The target was zinc resistance-associated protein, and the binder was a 74-residue minibinder with four helices.

Target sequence: MKMTFARKALLSAAVSAALLPVAMTATASPDRPEGPRHEGGEMRAELFDRAGIDAETREALKQAAMEHRQEVKELNDDFREQRMEILGEDGVAALERARHELREERINALVDKWELSDDERDAFNAARESFKEGAEALKAQDFENPEARHDAWRELMSSTRDQLAEILDERQLRELKHTMMPGHGDHPRGGPGEHRAHGHDKHHAPEA

Starting binder sequence: DLEDYAEDIVEKVLYKGADEEVIDDYIDALFDAANDTDDEDEQYYYDFFIQALDDYKADGDFDDDFIEYLFFLL

Predicted structure:
């Protein structure tokens, strides 16, 4: 038993050493993942150009933004710890259960709105349960490599999408997507776009 | 758009399993995206994914309800 564990640990070290060519390549350092492709940065640069903001000022703004992000992250981490101390494990679990139950109630209300047949409702519920069970199995599985993990998840997602497409049309799928996004239906302004009638905060608020 | 930004994070973290340093880099990138937009709905969406990645760091998993939502991103 213990020798088998030690052999696994040694193989992991050997595999890490064999994989070090990615990190040890003379022409490459381990690259940080690039962030998501985002056009907001291009728009910000255009605004700076039009405003005549020079490179030194742009760097100072970038450093201030990075510091702000770090402070926000620290505040969020501190609050999460305080929330655990106030509620305890049982209280956090109870809130998570309540949040899940409310989400399920919203999904059920949407399904009721669609007036699915009994067979369609059964198929919908079966597709959701199959996805949940598949995802749970994949989370518990040890994969040989990242590509095997990737392929397994893609297959689960594709299979579930095919099942739902036999039951729901595109409008229903969009409504389901919106309903499944945690907190999105609870947006204080009633969801995307509704605050625009309030005078579109941007013409009364300072721009970044 | 917002879903395109989330797709790459989901694919690399959920599908391939990223270590904490990689996840921290994604969180930083999402903060950059949130700071670069004036659209409060986009900011809310980026904050939502930042929270999910923080939870992944703490628990080693995404929440089941979040995973079900991710299905609609891919």
């Amino acid at each position: 038993m213990k020798m088998t564990f030690a052999r696994k640990a040694l193989l992991s070290a050997a595999v890490s050493a064999a994989l070090l060519p990615v990190a040890m390549t003379a022409t490459a350092s381990p690259d940080r993942p690039e962030g998501p492709r985002h056009e907001g940065g291009e728009m910000r640069a255009e605004l700076f150009d039009r405003a005549g903001i020079d490179a030194e000022t742009r760097e100072a703004l970038k450093q201030a933004a990075m510091e702000h992000r770090q402070e926000v992250k620290e505040l969020n981490d501190d609050f999460r710890e305080q929330r655990m101390e106030i509620l305890g494990e049982d209280g956090v679990a109870a809130l998570e259960r309540a949040r899940h139950e409310l989400r399920e109630e919203r999904i059920n209300a949407l399904v009721d709105k669609w007036e699915l047949s009994d067979d369609e409702r059964d198929a919908f519920n079966a597709a959701r349960e199959s996805f949940k069970e598949g995802a749970e199995a994949l989370k518990a599985q040890d994969f040989e490599n990242p590509e095997a993990r990737h392929d397994a998840w893609r297959e689960l997602m594709s299979s579930t999408r095919d099942q739902l497409a036999e039951i729901l049309d595109e409008r229903q799928l969009r409504e389901l997507k919106h309903t499944m996004m945690p907190g999105h239906g609870d947006h204080p302004r009633g969801g995307p776009g509704e605050h625009r009638a309030h005078g579109h905060d941007k013409h009364h608020a300072p721009e970044a | 758009d917002l879903e395109d930004y989330a797709e790459d994070i989901v694919e690399k973290v959920l599908y391939k399993g990223a270590d904490e340093e990689v996840i921290d880099d994604y969180i930083d990138a999402l903060f950059d995206a949130a700071n670069d937009t004036d659209d409060e709905d986009e900011q809310y969406y980026y904050d939502f994914f930042i929270q999910a990645l923080d939870d992944y760091k703490a628990d080693g998993d995404f929440d089941d309800d979040f995973i079900e939502y991710l299905f609609f991103l891919l």

The site was largely helical, combining basic residues such as target R80, R103 and R149 with nonpolar ones such as F131, W153 and M180. The starting binder met it with many acidic side chains and with aromatic residues, including binder Y15, F71 and F72. Every structure and effect on binding described here was computed, and none was measured.

## Design 1: Q51D and A58E

With Q51D and A58E, both in binder helix 3, the design ranked better than the start. Q51 had hydrogen-bonded to target R80, whereas D51 formed salt bridges with both R80 and R83. Position 58 had no stable contact before or after. A carboxylate beside two arginines was the likelier source of the gain, although the mutations were not separated and the binder also shifted. This design became the current lead.

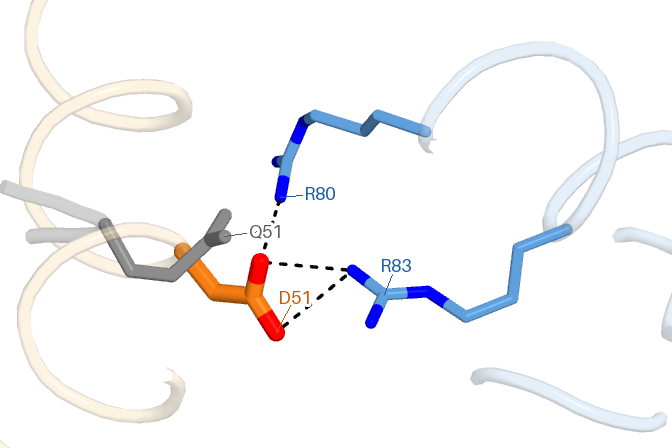
Q51D with target R80 and R83, showing the old side chain in gray, the new one in orange and target residues in blue. Here and below, any dashes link polar atoms that lie close in one sampled model; the text goes by what most predictions agree on, which may be fewer bonds.

## Design 2: D54Y

D54Y, also in helix 3, raised the predicted affinity. D54 had formed a salt bridge with target R80 but lay close to the like-charged D77. Tyrosine hydrogen-bonded to D77 and still rested against R80, so replacing a repulsion with a hydrogen bond probably outweighed the lost salt bridge. Binder helix 2 also gained contacts with target R69, V72 and F79. The mutation was carried forward.

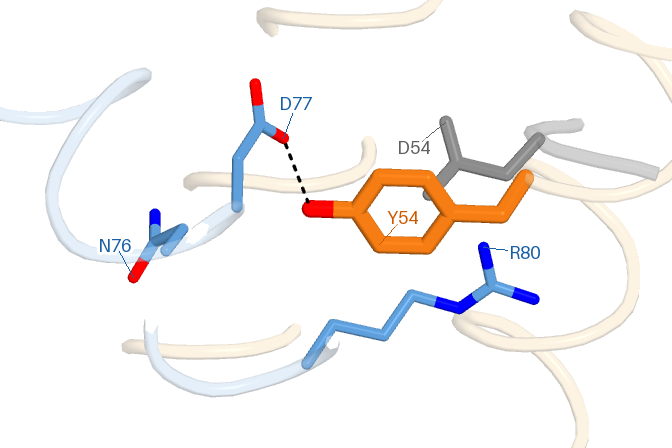
D54Y with target N76, D77 and R80.

## Design 3: Y5W and E68D

Combining Y5W in helix 1 with E68D in helix 4 gave a design that ranked worse than the current lead. Neither residue at position 5 engaged the target consistently. D68 kept the salt bridges to target R103 and R128 and no longer crowded E104, but it lost contact with F131. The shorter side chain may have fitted less well, though this pair could not establish that. Both mutations were dropped.

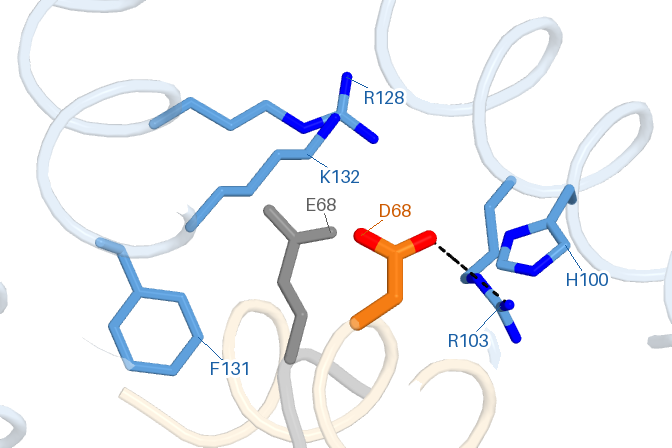
E68D with target H100, R103, R128, F131 and K132.

## Design 4: V13I and A33K

V13I in helix 1 and A33K in helix 2 left the ranking about the same. The backbone hydrogen bond from V13 to target R149 gave way to a marginal contact, and position 33 remained without a stable partner. That bond appeared dispensable here, and the current lead was retained.

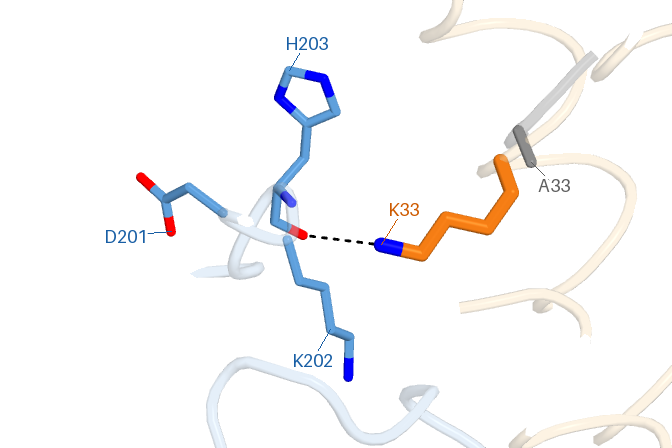
A33K with target D201, K202 and H203.

## Design 5: D64V and L73A

Predicted affinity was higher with D64V and L73A, both in helix 4. D64 had paired with target K139 while sitting near the acidic E136. Valine gave up both the salt bridge and the repulsion but still lay against K132 and E136, and binder I67 gained contact with K139. A73 touched only target M181, where leucine had also reached M180. Relief of repulsion was a plausible cause, but neither mutation was tested alone. Both entered the current lead.

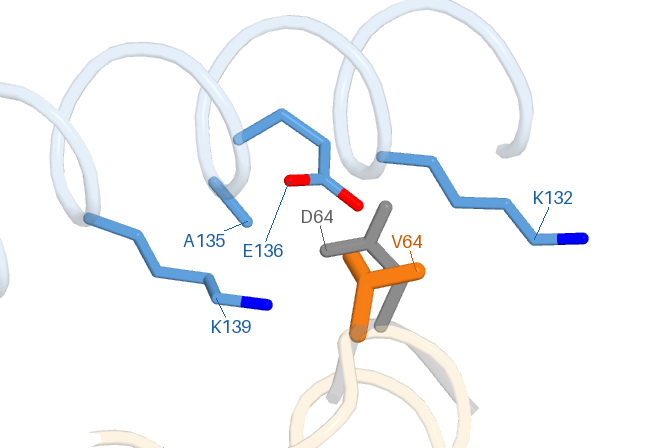
D64V with target K132, A135, E136 and K139.

## Design 6: V13L and Y45R

The design carrying V13L in helix 1 and Y45R in helix 3 ranked worse. L13 lost the backbone hydrogen bond to target R149, as I13 had without penalty. R45 bonded to the backbone of target P182 and touched G183, but lacked the tyrosine's hydrogen bond to R106. A positive charge near that arginine may have been unfavorable, although leucine could also have contributed. Neither mutation was kept.

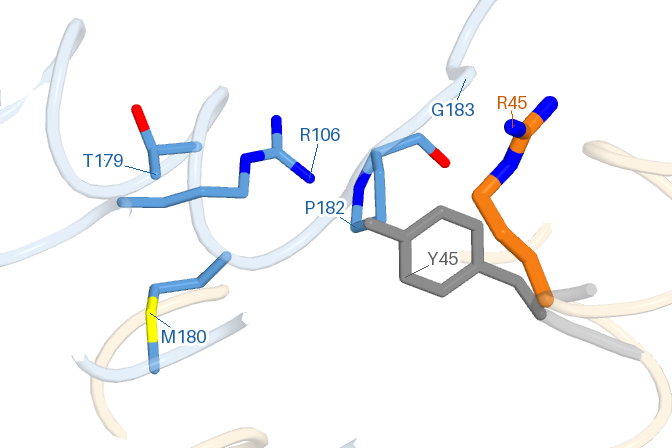
Y45R with target R106, T179, M180, P182 and G183.

## Design 7: E11P and Y56L

E11P in helix 1, together with Y56L in helix 3, made the predicted affinity far lower. E11 had only grazed target H150, while Y56 had hydrogen-bonded to R149. The variant could not be placed reliably on the target, so its contacts were unknown. Proline may have disrupted the helix that carried binder L14 and Y15, and leucine had no hydroxyl to offer R149. Either could have been responsible, and both were discarded.

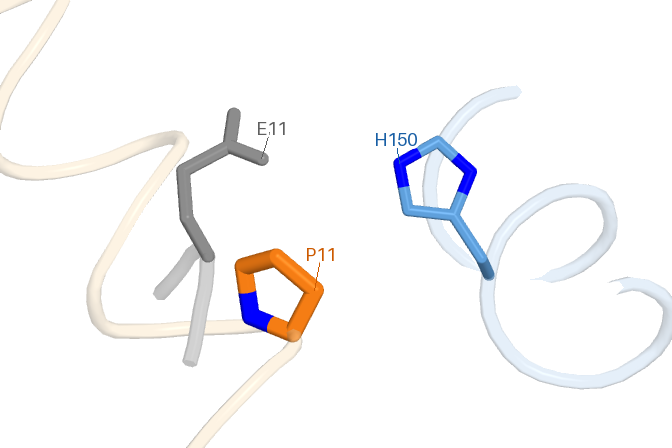
E11P with target H150, the variant laid onto the earlier design's pose.

## Design 8: D36A and D38E

The ranking was essentially unchanged by D36A in helix 2 and D38E in the following loop. Both positions had contacted target R44 in the starting design, but neither had a stable partner in the current lead or the variant, which probably explained the tolerance. The mutations were not adopted.

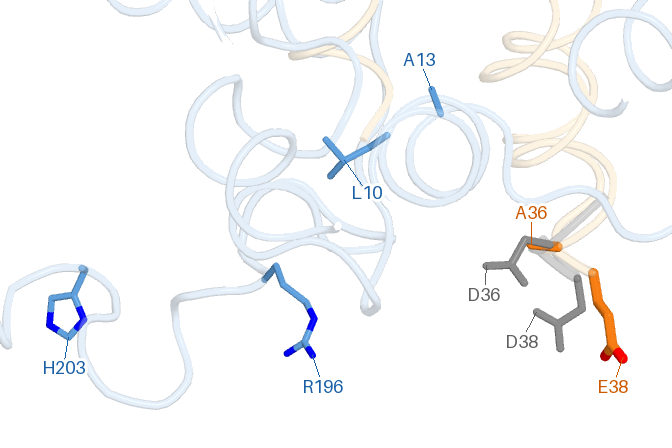
D36A and D38E with target L10, A13, R196 and H203.

## Design 9: F31M and F71S

With F31M in helix 2 and F71S in helix 4, predicted affinity stayed about level. Methionine preserved the contacts with target N76 and F79. Serine still touched target F131 and M157 but no longer reached T160, R161 or L164. New contacts elsewhere, including a salt bridge from binder K57 to target D77, may have compensated, but the contacts did not clearly explain why losing the ring cost so little. The current lead stood.

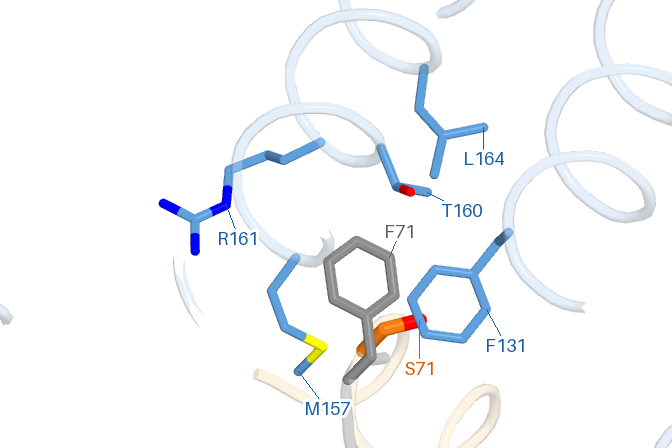
F71S with target F131, M157, T160, R161 and L164.

## Design 10: F31E and E42L

F31E, paired with E42L in helix 3, ranked about the same as the current lead. E31 kept the contact with target F79 and lost that with N76, while position 42 stayed unengaged. Since both methionine and glutamate were accepted, position 31 seemed not to need an aromatic ring. Neither mutation was carried forward.

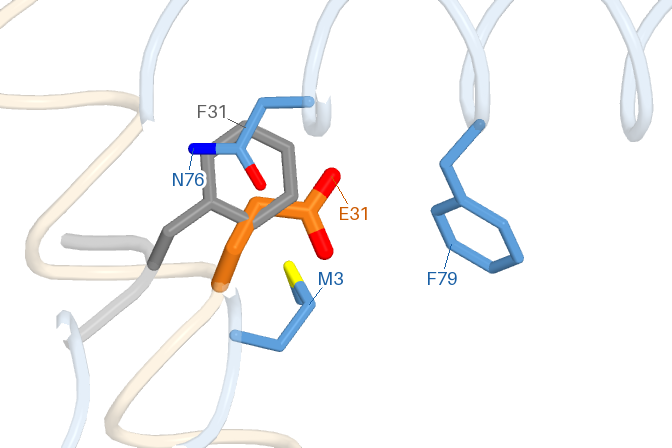
F31E with target M3, N76 and F79.

## Design 11: L74A

L74A, at the binder's C terminus, had little effect on predicted affinity. Leucine had only brushed target K177, and alanine hydrogen-bonded to it through the backbone, while binder A73 lost contact with target M181. The terminal side chain apparently contributed little, and L74 was retained.

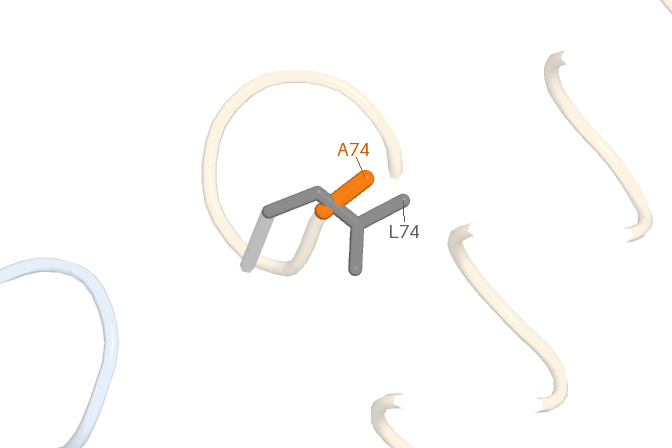
L74A, with no target residue close enough to be drawn.

## Design 12: Y15D and G17V

Introducing Y15D at the end of helix 1 and G17V in the next loop produced a design that ranked far worse. Y15 had lain against target H150, W153, R154 and M157. Aspartate reached only H150, to which it hydrogen-bonded, and V17 lost the glycine's faint contact with R149. Replacing a broad ring with a small charged group beside tryptophan and methionine was the likely cause, though valine may also have strained the loop. Both were rejected.

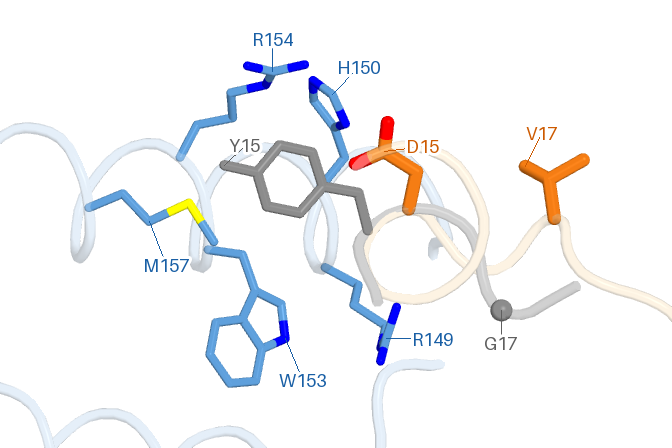
Y15D and G17V with target R149, H150, W153, R154 and M157.

## Design 13: E68D

On its own, E68D lowered the predicted affinity. In the current lead, E68 formed salt bridges with target R128 and K132 and touched F131. Aspartate kept the R128 bridge and remained near the acidic E104, but lost the K132 bridge and the F131 contact. F131 had also been lost in design 3, suggesting that glutamate's extra methylene mattered as well as its charge. E68 was kept.

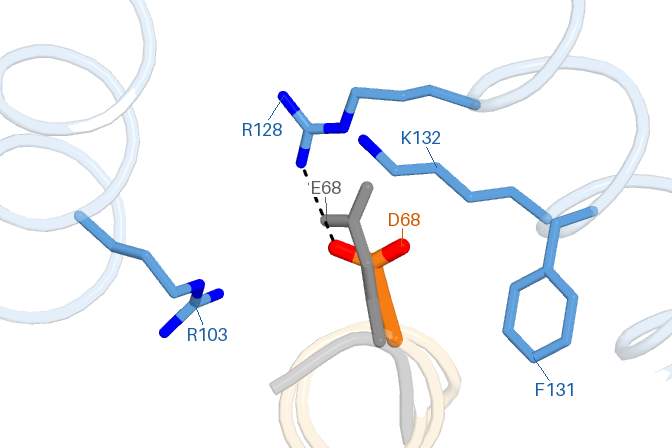
E68D with target R103, R128, F131 and K132.

## Design 14: Y44E and Y45N

The neighboring helix 3 mutations Y44E and Y45N did not appreciably alter the ranking. E44 turned a packing contact with target R99 into a salt bridge, while N45 lost the hydrogen bond to R106 and scarcely reached P182. The effects may have cancelled, or both may have been small. Loss of the R106 bond alone therefore seemed an incomplete explanation for design 6. The current lead kept both tyrosines.

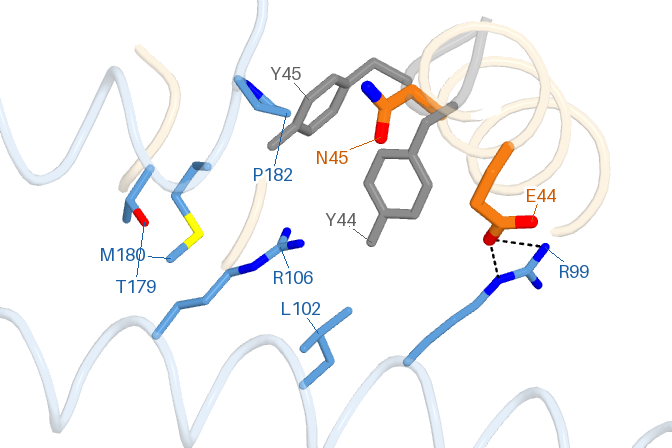
Y44E and Y45N with target R99, L102, R106, T179, M180 and P182.

## Design 15: D47Q

Predicted affinity was similar after D47Q in helix 3. Aspartate had been in marginal contact with target R99, and glutamine leaned against R83 instead. Neither formed a salt bridge, which may explain why the charge was expendable. The mutation was not adopted.

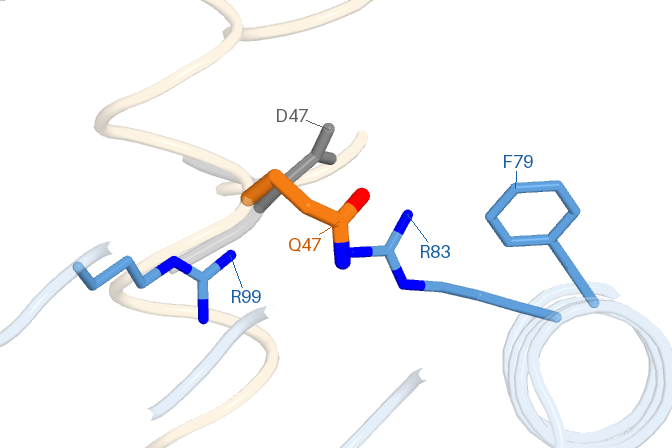
D47Q with target F79, R83 and R99.

## Design 16: K16R

K16R, in the loop after helix 1, ranked about level with the current lead. Lysine had skimmed target R149, and arginine skimmed both R149 and H150. Binder E3 lost its salt bridge to target K177 without evident cost. The swap preserved the charge and added no firm contact, and it was not kept.

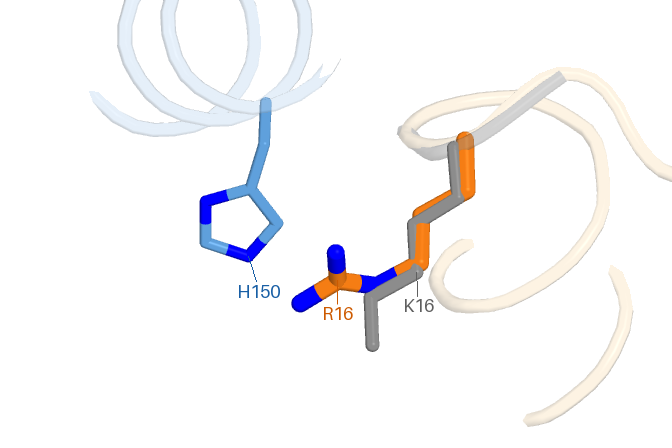
K16R with target H150.

## Final design and target preferences

Design 5 was the best overall, carrying Q51D, D54Y, A58E, D64V and L73A. It ranked far better than the start, and its interface was predicted with confidence.

Final binder sequence: DLEDYAEDIVEKVLYKGADEEVIDDYIDALFDAANDTDDEDEQYYYDFFIDALYDYKEDGDFDVDFIEYLFFAL

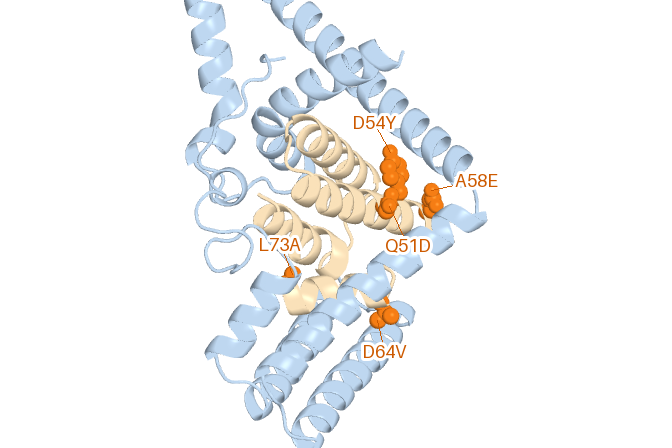
The final complex, with the target in pale blue, the binder in pale orange and side chains that differ from the start as orange spheres.

The predictions favored acidic side chains facing the target's basic clusters: binder D51 against R80, R83 and R99, and the longer E68 against R128, K132 and F131. Beside target carboxylates they favored uncharged residues, with Y54 bonding to D77 and V64 lying against E136. Only the preferences at 54 and 68 were isolated by single mutations.

A large aromatic residue at binder position 15 appeared to suit the target patch of H150, W153, R154 and M157. Binder L14, I67, Y69, F71 and F72 supplied further packing around target F131, W153 and M180, although F71 was replaced in one pair without net loss. Binder positions 31, 36, 38, 47 and 74 tolerated the changes tried.

The predictions argued against aspartate at binder positions 54 and 68. They also disfavored Y15D with G17V, E11P with Y56L, and V13L with Y45R. By inference, those pairs cautioned against removing the ring at 15, breaking helix 1 or losing the Y56 bond to target R149, and placing a positive charge near target R106.